# Interface substitutions in a minibinder against an archaeal ArsR family regulator

The starting design is a helical minibinder of 74 residues that lays its first two helices against an archaeal ArsR family transcriptional regulator.

Target sequence: MPKVAREQPLAELTLRKYEKPYDLHGRDLMKKICLSLGLLQPGDSRDVIVDILGVLIASKESLDSVEVERRVKESRKKALVQVHGVAPSNIRRQLKRLRDLYLVEKLGNQYRIAENAKLIDLFEEKIEKFYLKTIIERVKEYLRAIP

Starting binder sequence: MSSLEELFELFLKAAERYARNPSENSLRFAEDAYEEFRYQINSNPELRRRYGDLAREFDRAYRELLRVVRRLAQ

Modelled complex:
């Protein structure tokens, strides 16, 4: 076992199964996506990641963090949610979480949905077939080690 | 198909995407797949023996990816 993996996992992913999305649209749909992917915790009012993801999905161009912040504030005003808590450091922290899951990429100082791909395609290829699979296989290795 | 062979296929796909359309995501994914492969090979002598040819092929492909990265950075 590598020393780096003592008490902390090498990788972690939370997935949640919710109801079918038949009546979900707009921001409500985006929020459920974030909850389903473990990017947002149930009951947590600090949900700026919902607007970050929405802004990046809607954009045809890559955006630097200042422009992401500006559009997030506009999105939150339109949705009648609190605008405070949208600090530059929080924006960058949420962008890193999205990059760690292969959903967002940084091009120089600008961000976009990875490869301009559909999120379903990114999820299937990067998360399901690789990230999640490697976690599952390691858990199986531990279980197989039971005498 | 073994999980080690699947890692190589995922790597090759990502490396090809990077060469055609460079992106942080494609490069990082390819590097992560190679690192996982090397970790498995290095930690299990039986796998190292069984998949030696694959490991040499994967190492060559990774070095070629690094050459592409350096060429594009110039």

Binder L7, F29 and D32 gather around target F130, while R28, F29 and D32 meet target Y102. Salt bridges flank this aromatic patch, linking binder E6 to target K133, R17 to target E115 and E125, and E24 to target R99.

All structures are modeled, and every binding effect is a prediction rather than a measurement. Each variant is compared with its parent, the best design up to that point.

## The interface perimeter

E24Q is predicted to render the binder less potent than its parent at binding the target. Binder E24 pairs with target R99 and hydrogen-bonds to the backbone of K106, whereas the glutamine variant cannot be placed reliably. The charge may help secure this initial pose, although the new contacts are unknown. The parent is retained.

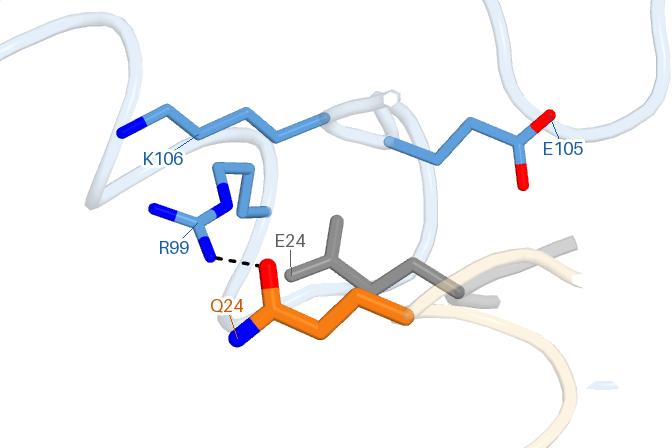
E24Q beside target R99, E105 and K106, with the old side chain in gray, the new one in orange and target residues in blue. In every panel, a dashed line is a polar contact in that particular model; the description keeps to bonds found in a majority of the models.

After S3R and E35R, the binder is expected to bind much tighter. S3 has no stable partner, but R3 lies along target K133, despite their like charges, and hydrogen-bonds to T134 and the backbone of K129 and F130. Position 35, previously free, only grazes target V4. The reach of R3 plausibly helps, but the pose also shifts and neither substitution is tested alone. Both are carried forward.

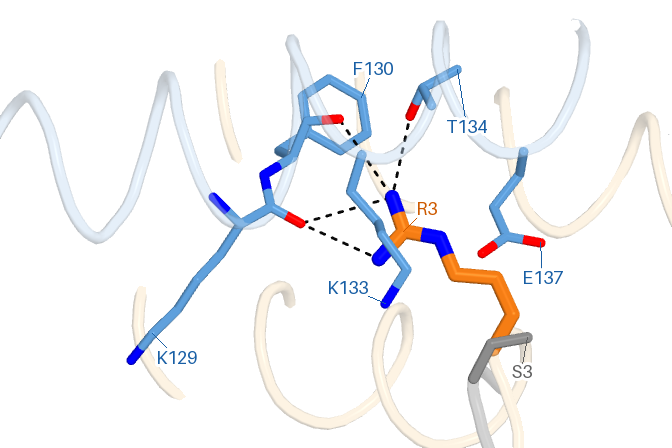
S3R with target K129, F130, K133, T134 and E137.

No effect on affinity is expected from D59I. This helix 3 position loses its contact with target M1, while hydrogen bonds rearrange elsewhere, mainly around binder N25. The M1 contact appears dispensable, and the parent stays.

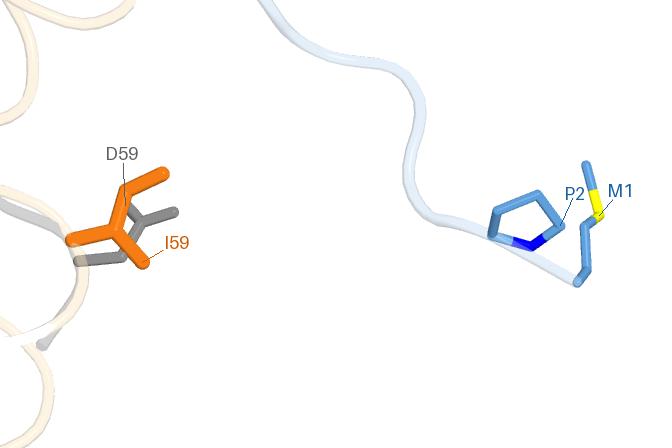
D59I near target M1 and P2.

## Helix 2 and its neighbors on helix 1

N25S is predicted to make the binder more potent at engaging the target. Near the start of helix 2, serine preserves the contacts of asparagine with target E105, A114 and E115, gives up Y102 and adds a hydrogen bond to K126. A small hydroxyl side chain seems to suit this polar niche. Binder F29 also gains contact with target E125, although E24 leaves target K106. This variant becomes the parent.

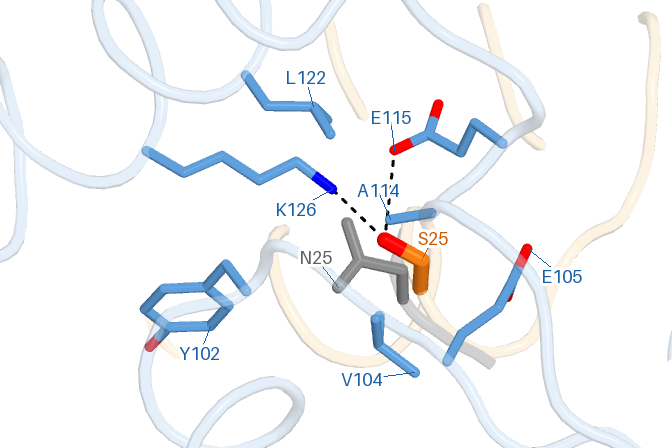
N25S among target Y102, E105, A114, E115 and K126.

After S43I, the binder is predicted to bind more loosely. Neither residue holds a lasting target contact from the far end of helix 2, and the minor changes elsewhere do not explain the decline. Serine is kept.

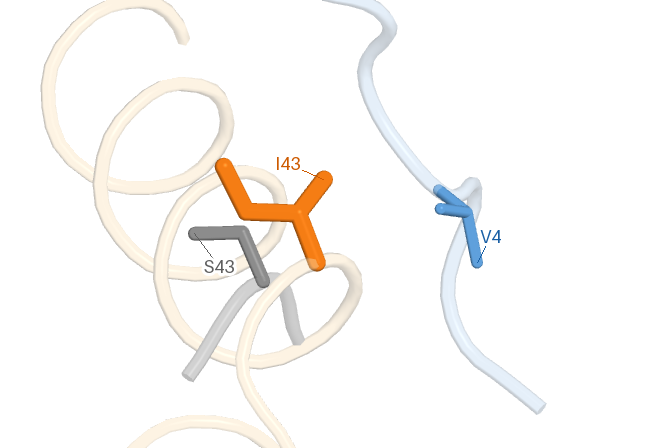
S43I with target V4.

The predicted effect of L7Y with S25K on affinity is strongly detrimental. Y7 keeps the contact of leucine with target F130 and adds T134. K25 leaves the niche occupied by serine to lie against target R99 and Y102 and pair with D100. The pose shifts, and binder R3 loses its hydrogen bonds. Either larger side chain could be displacing the binder, and neither is adopted.

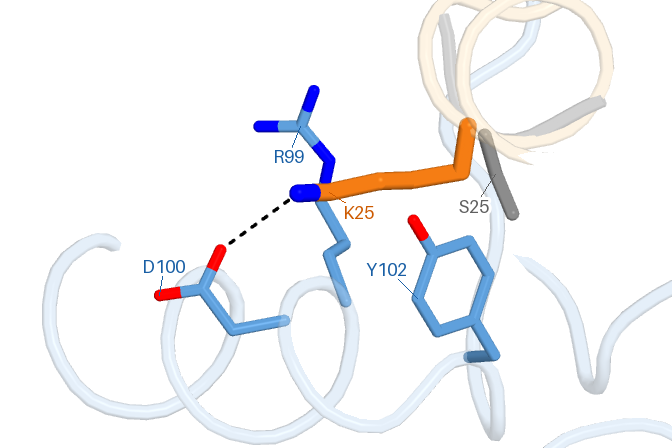
S25K with target R99, D100 and Y102, the old binder superposed on the new pose.

E24W and R28W together are expected to leave the binder far less potent at binding. In the parent, the E24 backbone hydrogen-bonds to target E105, while R28 rests on target Y102 and bonds to the backbone of R99. The variant has no dependable pose. Bulky indoles may fit this largely polar edge poorly, and the pair is discarded.

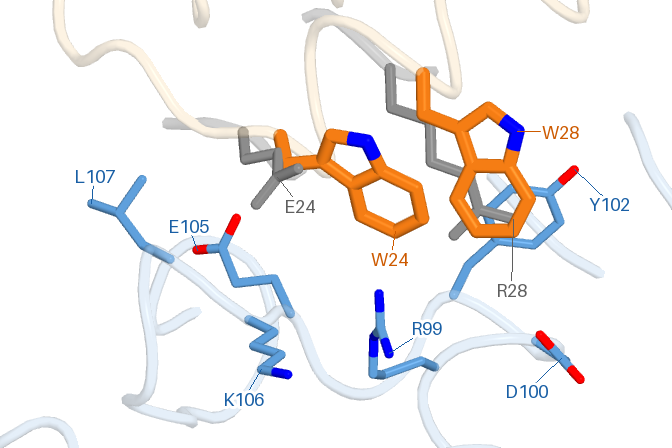
E24W and R28W with target R99, D100, Y102, E105, K106 and L107.

With R17N and N42I, binding is predicted to be looser. R17 bridges target E115 and E125 from helix 1, but the shorter, neutral asparagine scarcely reaches E115. Position 42 loses contact with target V4. A new salt bridge from binder K13 to target E125 apparently cannot offset these losses, and the parent stands.

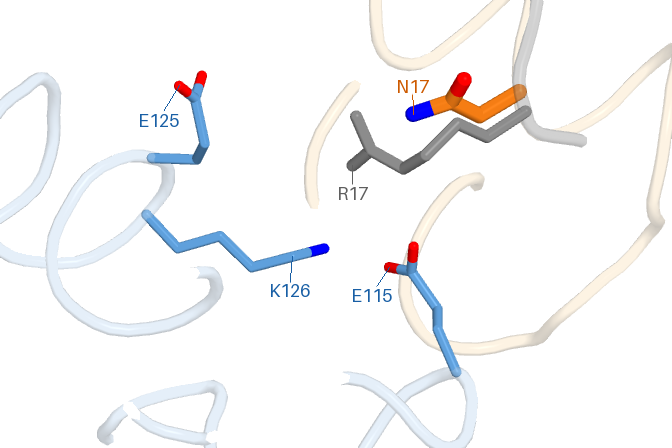
R17N with target E115, E125 and K126.

Affinity is expected to be about the same with R3F and N42D. F3 exchanges the hydrogen bonds of arginine for packing against target K133, T134 and E137, and position 42 again releases target V4. Aromatic packing may compensate for polar bonding at position 3, although the paired substitution clouds that inference. Neither is carried forward.

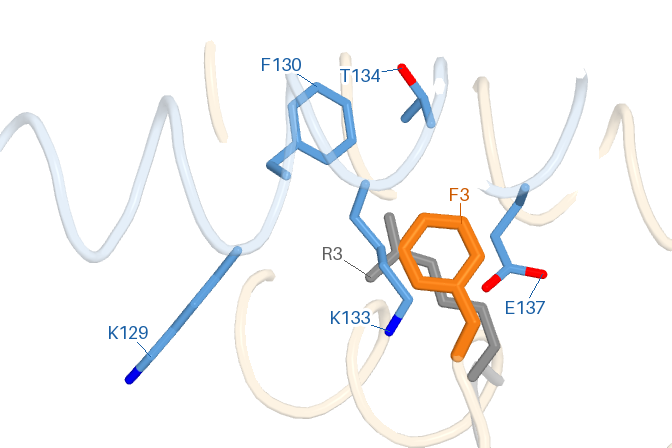
R3F against target K129, F130, K133, T134 and E137.

## Around target Y102 and F130

A33E with N42S is predicted to render the binder much less potent against the target. A33 only brushes target F130, whereas E33 presses against the ring, and binder L10 loses its own contact there. S42 retains little of the contact with target V4. Burying a carboxylate beside a nonpolar ring is a plausible cost, though it is not isolated here. The parent is kept.

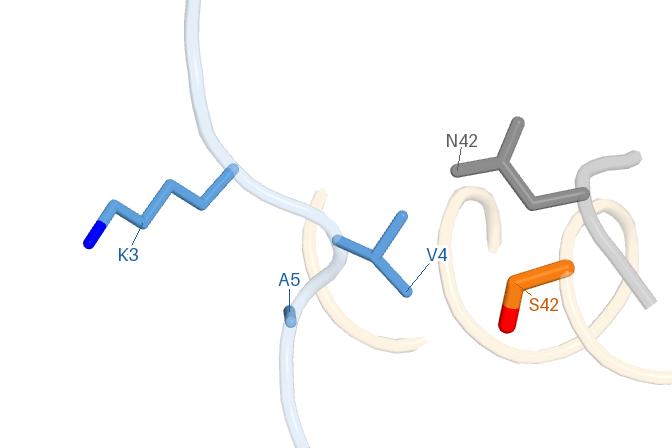
N42S near target K3, V4 and A5.

After A33L, the binder is expected to bind as before. Leucine also meets target F130 at the expense of binder L10, apparently an even hydrophobic trade. This suggests that the previous variant suffers from its charge or from N42S, rather than from losing the L10 contact. Alanine remains.

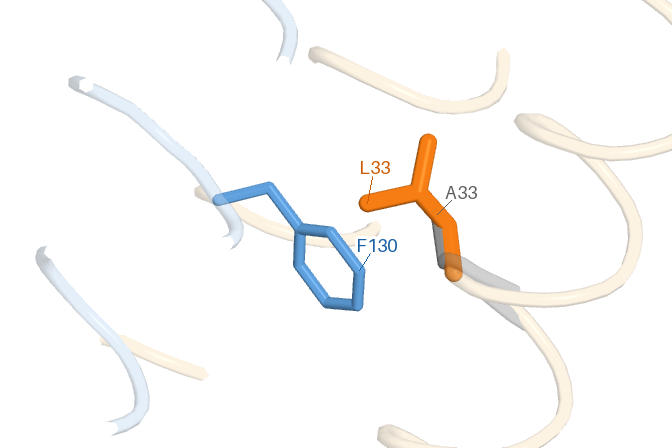
A33L beside target F130.

The computed effect of E6K with D32S on affinity is highly unfavorable. Reversing the charge at position 6 removes the salt bridge to target K133. S32 still hydrogen-bonds to target Y102 and touches F130, but lacks the packing of aspartate against Y102, and binder L10 also parts from target F130. Both lost charge pairing and thinner packing may contribute, and the variant is dropped.

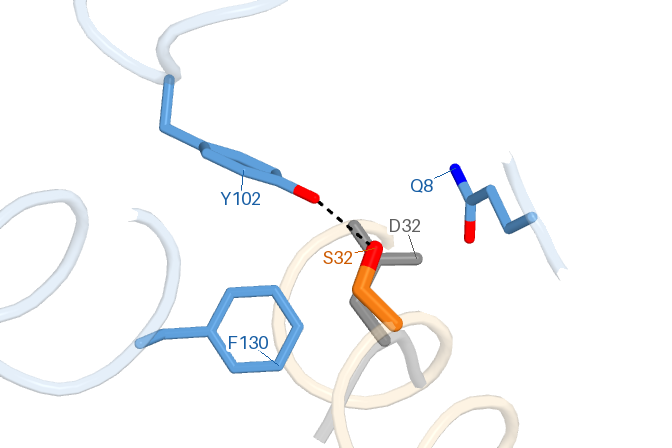
D32S with target Q8, Y102 and F130.

F29H and D32V together are expected to greatly reduce binding potency relative to the parent. F29 spans target Y102, E125, K126 and F130, and D32 hydrogen-bonds to target Y102. No reliable binding mode emerges for the variant, perhaps because histidine is a smaller, more polar ring and the valine side chain cannot hydrogen-bond. Both parent residues stay.

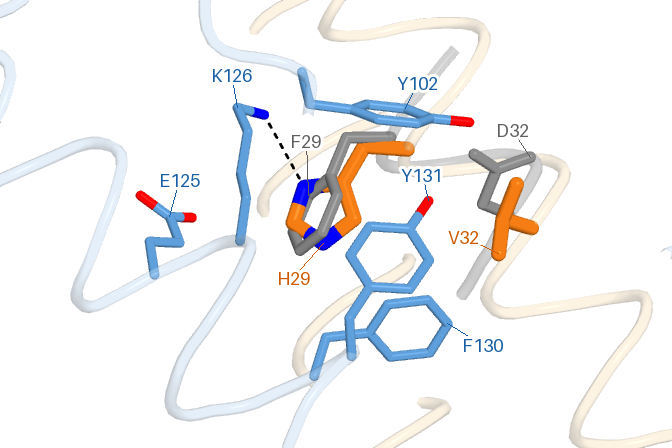
F29H and D32V among target Y102, E125, K126, F130 and Y131.

## The target's strand edge and acidic patch

With K13R, the binder is predicted to bind about as tightly as its parent. Lysine hardly reaches target E125, whereas arginine forms a salt bridge with it but also approaches the target's positive K129. Attraction and repulsion may cancel, and lysine is retained.

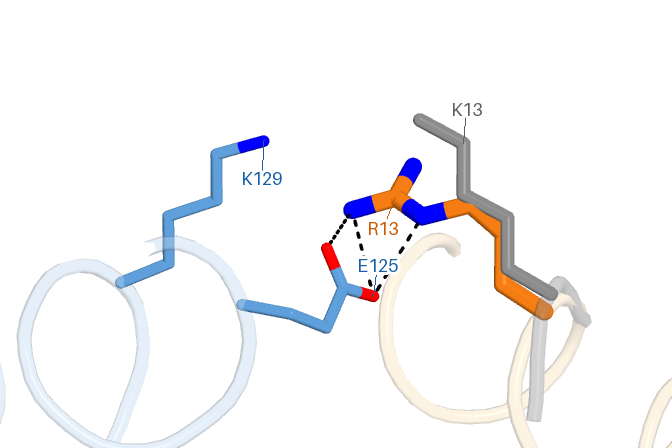
K13R with target E125 and K129.

The predicted effect of E24P with N44D on affinity is beneficial. Position 24 trades a backbone hydrogen bond with target E105 for packing against L107, while binder S25 loses contact with target E115. Loop position 44 has no stable target contact in either form. Proline may supply a nonpolar contact and stiffen the first turn of helix 2, but an indirect contribution from D44 is possible. Both substitutions are carried forward.

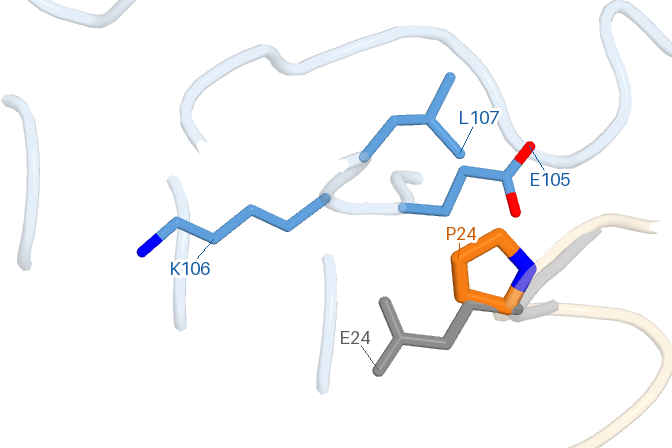
E24P beside target E105, K106 and L107.

R17V with S23E is expected to make the binder far less potent at binding the target. Valine forfeits the salt bridges to target E115 and E125. In the binder loop, S23 hydrogen-bonds to target E105, whereas glutamate brings a like charge near it while pairing with target R112. Binder S25 also loses its bond to target K126. Removing a positive charge and adding a negative one probably suits this acidic surface poorly, and the parent is retained.

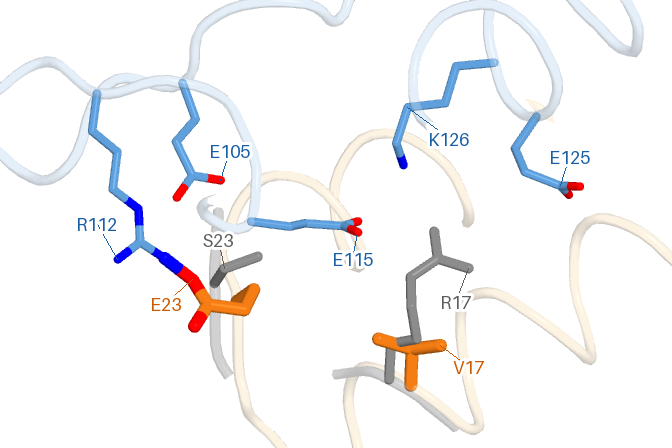
S23E and R17V with target E105, R112, E115, E125 and K126.

## The interface as a whole

The best design carries S3R, E24P, N25S, E35R and N44D. It has a confidently modeled interface and is predicted to bind far better than the starting design.

Final binder sequence: MSRLEELFELFLKAAERYARNPSPSSLRFAEDAYREFRYQINSDPELRRRYGDLAREFDRAYRELLRVVRRLAQ

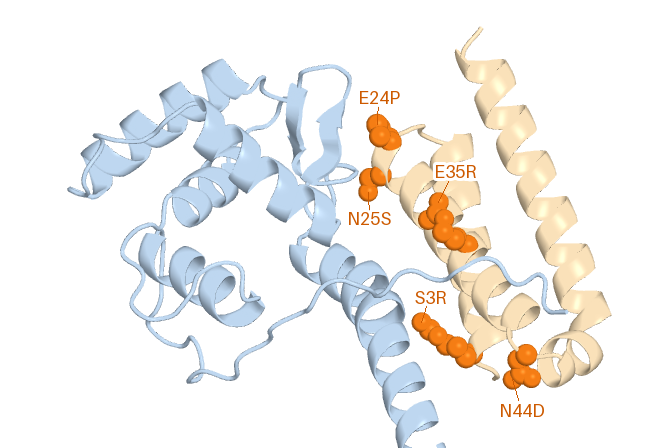
The final complex, with the target in pale blue, the binder in pale orange and side chains that differ from the start as orange spheres.

The predictions favor a binder that covers the target's Y102 and F130 patch with hydrophobic L7, L10 and F29, bordered by hydrogen bonds from R28 and D32. On one side, they favor a large residue at binder position 3, either arginine or possibly phenylalanine, and an acid at position 6 facing target K133. On the other, they favor arginine at position 17 opposite target E115 and E125, small hydroxyl side chains at 23 and 25, and proline at 24 against target L107. Of these preferences, only serine at 25 is isolated by a single substitution; the rest draw on paired substitutions or modeled contacts.

With the same caution, the predictions argue against bulky replacements at the start of binder helix 2, acids at positions 23 and 33, short neutral residues at 17, and changes that thin the packing from 29 and 32 against the target's aromatic patch.